Tuning a nanobody against a helical protein surface

The starting design is a 125-residue nanobody that sits against a mostly helical surface of its target, Coil containing protein.

Target sequence: MATEIKGESMIKVDLQKAKALAHGVRRAKRTEKFAPLDIKATIPGEAVEAENQRQVIRETDQAAQLLIDDAVDVDELKQTLNSL

Starting nanobody: EVQLVESGGGLVQPGGSLRLSCAASGFTFIAFFLYWVRQAPGKGLEWVSEIIALTGRTKYPQSVRGRFTISRDNAKNTLYLQMNSLRPEDTAVYYCAKLKDILKATPYTPDFLVRGQGTLVTVSS

Backbone model:
Amino acid sequence: MATEIKGESMIKVDLQKAKALAHGVRRAKRTEKFAPLDIKATIPGEAVEAENQRQVIRETDQAAQLLIDDAVDVDELKQTLNSL
Amino acid sequence: EVQLVESGGGLVQPGGSLRLSCAASGFTFIAFFLYWVRQAPGKGLEWVSEIIALTGRTKYPQSVRGRFTISRDNAKNTLYLQMNSLRPEDTAVYYCAKLKDILKATPYTPDFLVRGQGTLVTVSS
Repeated sequence: MATEIKGESMIKVDLQKAKALAHGVRRAKRTEKFAPLDIKATIPGEAVEAENQRQVIRETDQAAQLLIDDAVDVDELKQTLNSL
Repeated sequence: EVQLVESGGGLVQPGGSLRLSCAASGFTFIAFFLYWVRQAPGKGLEWVSEIIALTGRTKYPQSVRGRFTISRDNAKNTLYLQMNSLRPEDTAVYYCAKLKDILKATPYTPDFLVRGQGTLVTVSS
């Protein structure tokens, strides 16, 4: 309780840095998801589905980027990253 | 093509419960803000719930808070509305809806929503 109040004050001071770190995590998760699909895209018979899955990842990443940019505290950042 | 198909409406007595479902296809469900809106006879559209599909965060207007619960299943591309403690004033056609694009549009107006055909809920003794 006292720690959470103090933490909330520090979180507001550091929110911009937290968003930058969250974008780094977001990009890393996107890269991990693309890696196997980049391989499947070179295999005859699998390329169309791989590209469909890549498009889902792109749109999900766009939504996460906007949620991170609009976050008002670290809890919202964590919720977004944990959903990826 | 975007499809939103509502089901689960019907006739129920005051104090009763109903669960609405919405099958969604043709768009990346997890990337959107999703809504239930309703239209009572002779009235305009009224927002009754919002969920961010990615995170599961929800919002409700005061008129339904504590009685209605929106939820979703991202694996099934399905949106739900659990309606409890129903009142005669909840009588309306209920629509599942999404924003036209990924960005959240404000205010919540009909021009920014894509909706299904609706399902009728009638609350009457």

Every structure and outcome here is a prediction, with no binding measurements behind it. Residues are numbered sequentially along each chain, not by an antibody scheme, and mutations are always in the nanobody.

All three binding loops take part. In CDR1, T28 and A31 meet target E59, while F33 rests on target L67. In CDR2, I52 also meets L67, L54 lies against target A64, S83 and L84, and R57 pairs with target E76. In CDR3, I102 and L103 reach target E59 and L66, respectively. This design is our first baseline, the best so far, against which a step is judged.

Problem: T55 in CDR2 grazes target L67, Q79, T80 and S83. What does T55H do?

Solution: It is predicted to bind far worse, and no reliable pose emerges. The histidine ring may be too bulky for the space threonine occupies.

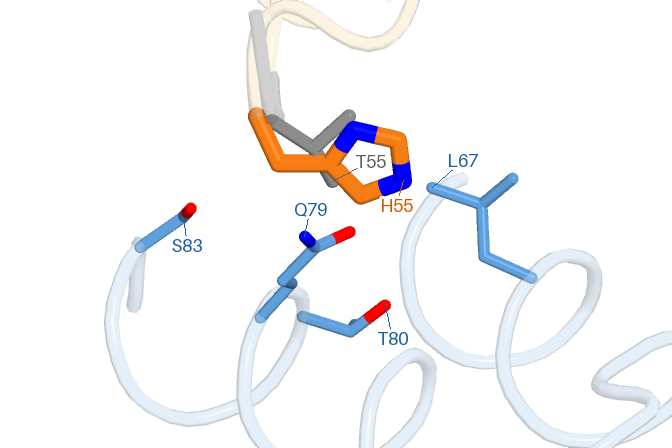
T55H, with the old side chain gray, the new one orange, and target L67, Q79, T80 and S83 blue. Each close-up shows one of several predicted models, with close polar atoms joined by dashes; the description keeps to bonds found in a majority of the models.

Problem: R57 forms a salt bridge with target E76. How does R57Y fare?

Solution: The predicted loss is large, and the nanobody's placement becomes uncertain. Tyrosine cannot supply arginine's charged guanidinium group, which the glutamate probably favors.

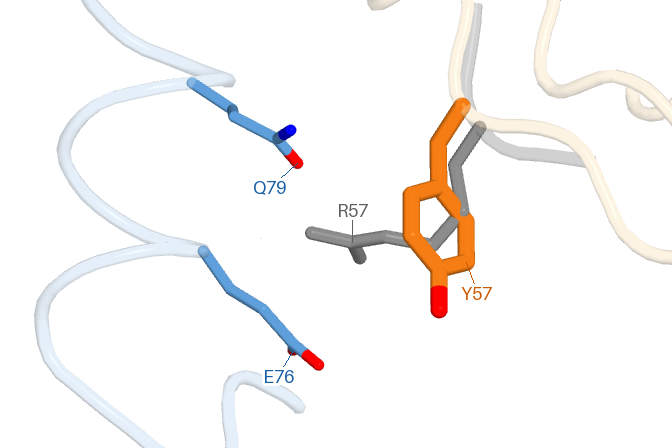
R57Y beside target E76 and Q79.

Problem: What if R57K puts a different positive residue opposite target E76?

Solution: This too is predicted to bind far worse, with no dependable pose. Charge alone seems insufficient, so arginine's reach and its several hydrogen bond donors may matter.

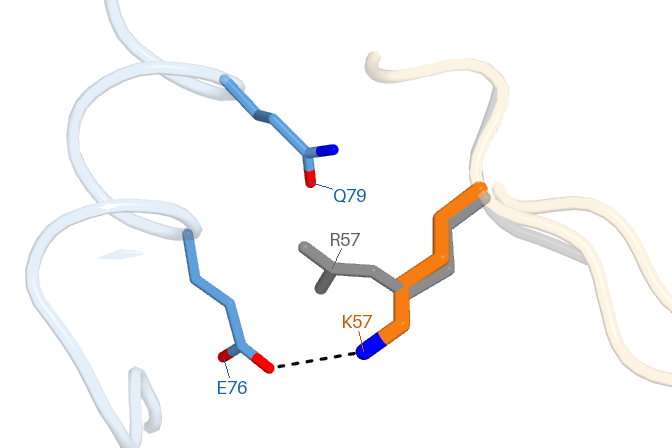
R57K beside target E76 and Q79.

Problem: P110 in CDR3 has no lasting contact with the target. What comes of P110A?

Solution: A large predicted loss follows, leaving the pose unresolved. Contacts do not explain it, though proline's rigid backbone may help shape the loop.

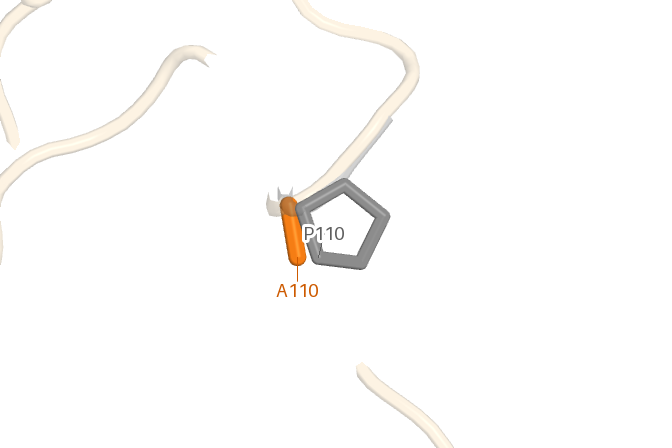
P110A, with no target residue near enough to draw.

Problem: T28 rests against target V56 and E59 and hydrogen bonds to E59. What happens with T28W?

Solution: Predicted binding is far worse, and no new contacts can be trusted. Tryptophan removes the hydroxyl and adds a large ring, which may crowd the helix.

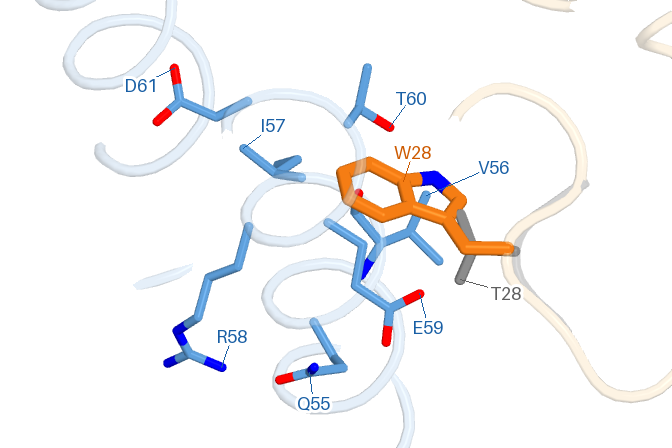
T28W overlaid on the earlier pose, near target V56, E59 and T60.

Problem: T28Y offers an aromatic hydroxyl where threonine bonds to target E59. How does it compare?

Solution: It is predicted to bind far worse than the baseline, without a settled pose. Tyrosine's hydroxyl probably lies too far from the backbone to stand in for threonine's.

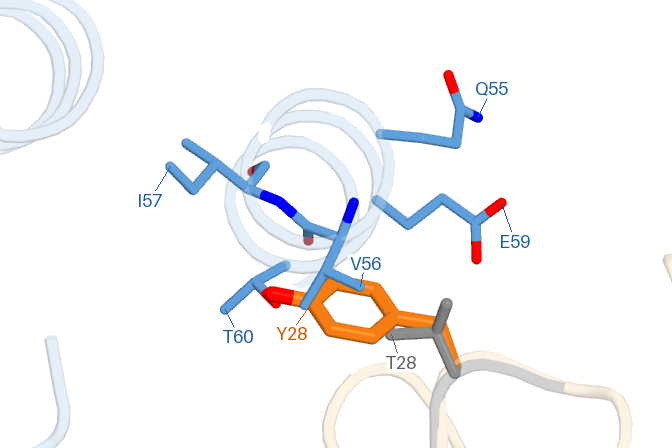
T28Y overlaid on the earlier pose, near target V56, E59 and T60.

Problem: R57 pairs with target E76, I102 leans on target E59, and K104 in CDR3 has no regular partner. What do R57K, I102P and K104T do together?

Solution: They bring a large predicted loss and an uncertain placement. R57K is damaging alone and could account for this, so the other two cannot be judged.

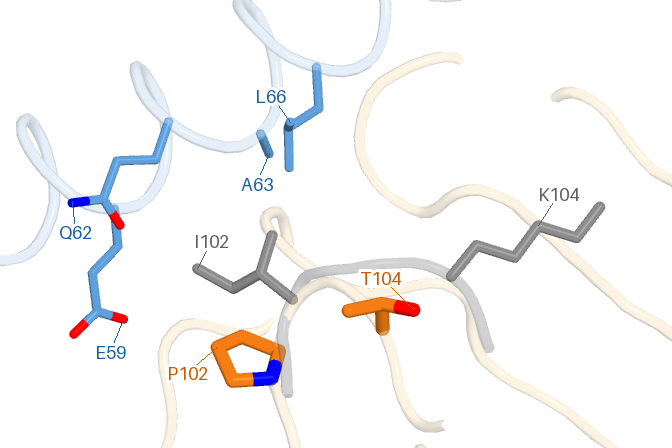
I102P and K104T overlaid on the earlier pose, with target E59, Q62, A63 and L66.

Problem: I102V trims one carbon from the side chain lying against target E59. What is the effect?

Solution: The variant is predicted to bind worse, a milder loss than the earlier ones, though its pose is also unclear. Valine may fall short of the glutamate's nonpolar stem.

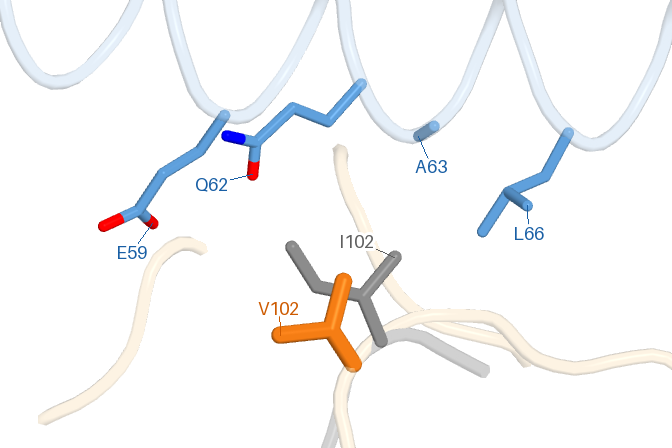
I102V facing target E59, Q62, A63 and L66.

Problem: In CDR2, I52 contacts target L67, T55 skims that residue and its neighbors, and R57 bridges to target E76. How does the combination I52V, T55M and R57K perform?

Solution: It is predicted to bind far worse and has no convincing pose. R57K is again a likely cause, which obscures any effect of its companions.

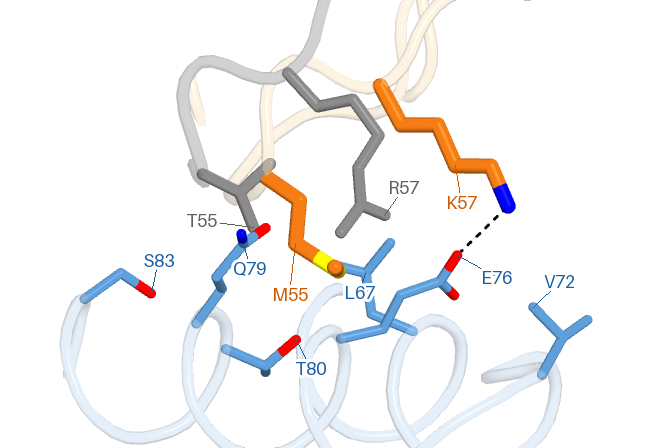
T55M and R57K near target L67, E76, Q79 and T80.

Problem: L54 nestles against target A64, S83 and L84, with a backbone hydrogen bond to S83. R57 and I102 meet target E76 and E59. What about L54R, R57L and I102L?

Solution: The result is a large predicted loss, with no trustworthy contacts. Losing the salt bridge and putting a charge on a largely nonpolar patch could both contribute.

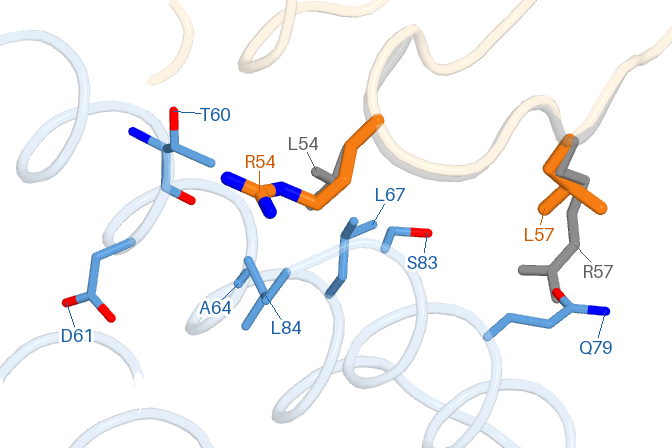
L54R and R57L overlaid on the earlier pose, near target A64, Q79, S83 and L84.

Problem: T28K places a positive charge where threonine hydrogen bonds to the acidic target E59. What follows?

Solution: Binding is predicted to be far worse, and the pose is doubtful. A long, flexible lysine apparently cannot replace threonine's compact fit, despite the complementary charge.

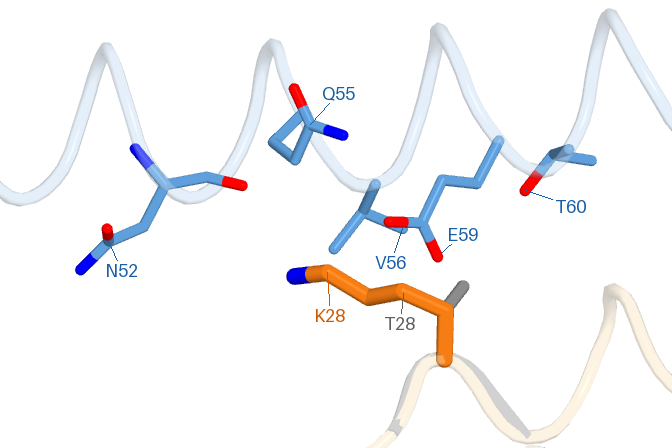
T28K overlaid on the earlier pose, near target Q55, V56 and E59.

Problem: F33 lays its ring against target L67. What does F33D change?

Solution: It produces a large predicted loss, with no clear docking position. Aspartate is probably costly to pull out of water and place beside a leucine.

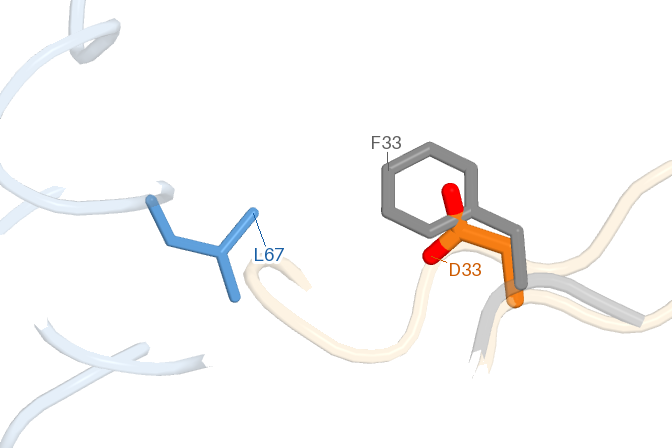
F33D overlaid on the earlier pose, beside target L67.

Problem: T28H puts a small polar ring where threonine meets target V56 and E59. How does it fare?

Solution: It is predicted to bind far worse, again without a reliable pose. All four replacements here are larger than threonine, suggesting a need for its small size, its hydroxyl placement or both.

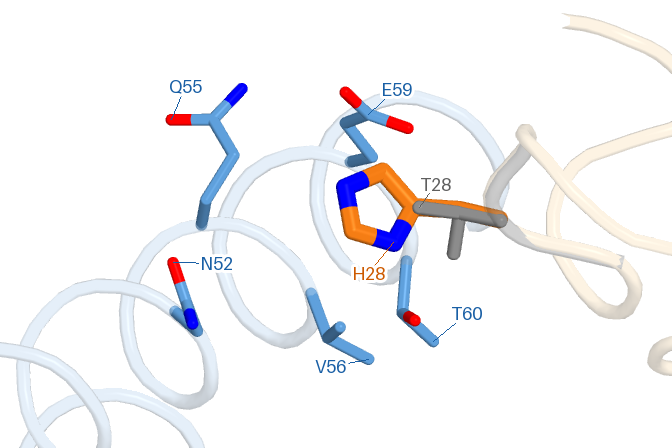
T28H overlaid on the earlier pose, near target Q55, V56 and E59.

Problem: F33L swaps the ring on target L67 for a smaller hydrophobic side chain. What is the result?

Solution: The variant is predicted to bind better and becomes the baseline. L33 makes no consistent target contact, so contacts do not explain the gain. Set beside F33D, it suggests this position prefers nonpolar residues.

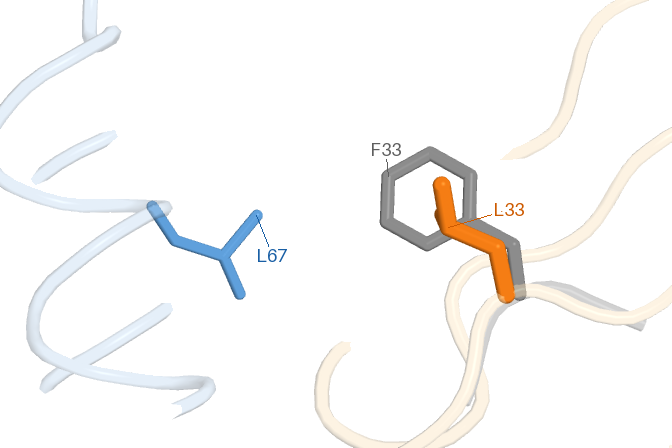
F33L beside target L67.

Problem: L33 has no stable target partner, and neither do T106 and Y108 in CDR3. What happens with L33F, T106K and Y108P?

Solution: Together they give a predicted gain, and all three carry forward. The restored F33 rests on target L67 again, while K106 and P108 make no persistent contact. Only the CDR3 pair now differs from the start, so the advantage over that design lies with one or both of them. Contacts do not explain why, but a change in loop shape is plausible.

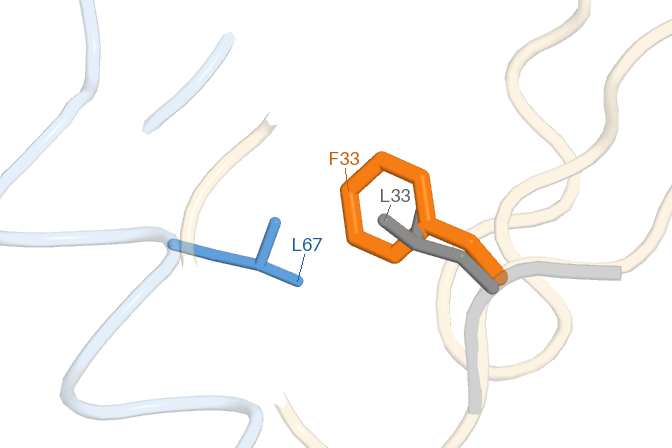
L33F beside target L67.

Problem: In this baseline, I30 in CDR1 touches target T60, L54 sits on target A64, S83 and L84, and R57 pairs with target E76. What do I30F, L54Q and R57P do?

Solution: The trio is predicted to bind far worse and cannot be placed with confidence. Proline removes the salt bridge and may distort CDR2, though the other mutations could share the blame.

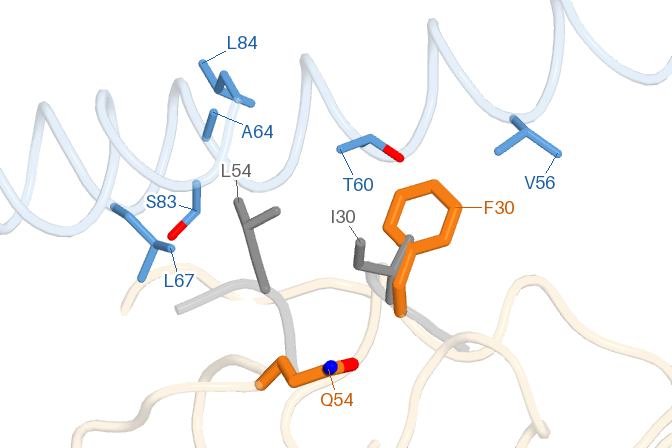
L54Q and I30F overlaid on the earlier pose, near target T60, A64, S83 and L84.

Problem: L103 in CDR3 now only brushes target L66. What does shortening it with L103A do?

Solution: It is predicted to bind better and becomes the baseline. A103 still touches L66 lightly, while nanobody R57 gains a hydrogen bond to target Q79. Removing bulk may let the nanobody settle a little differently.

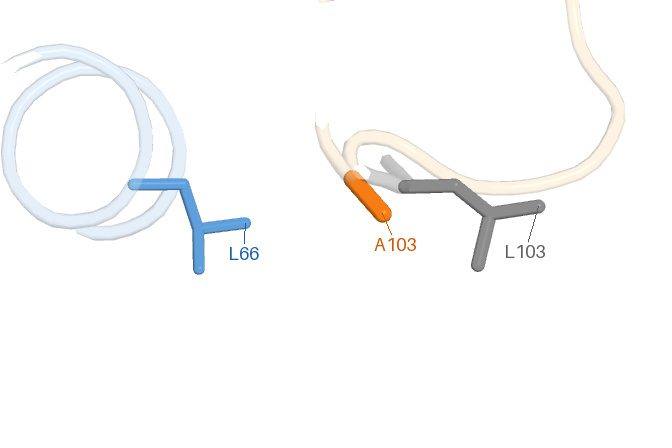
L103A beside target L66.

The best design overall carries L103A, T106K and Y108P. It is predicted to bind far better than the start, and its interface is modelled with confidence.

Final nanobody: EVQLVESGGGLVQPGGSLRLSCAASGFTFIAFFLYWVRQAPGKGLEWVSEIIALTGRTKYPQSVRGRFTISRDNAKNTLYLQMNSLRPEDTAVYYCAKLKDIAKAKPPTPDFLVRGQGTLVTVSS

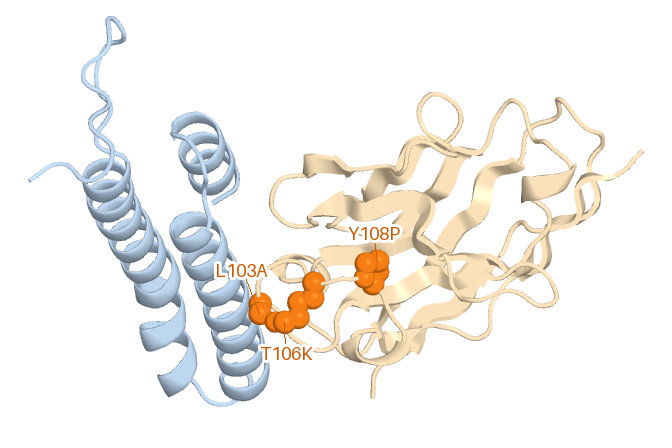
The final complex, with the target pale blue, the nanobody pale orange, and side chains that differ from the start as orange spheres.

The predictions favor a binder with two specific polar contacts: compact T28 hydrogen bonding to target E59, and R57 reaching target E76 and Q79. They also favor hydrophobic packing, with F33 and I52 on target L67 and L54 on target A64, S83 and L84, although leucine also serves at position 33. Small T55 fits against target Q79 and T80. In CDR3, I102 lies along target E59 and Q62 and K104 meets target D70, while alanine at 103 and the K106 and P108 pair are favored despite little direct contact.

The predictions argue against larger residues at nanobody position 28, histidine at 55, aspartate at 33, valine at 102 and alanine at 110. Every variant that replaces R57, even with lysine, is predicted to bind far worse.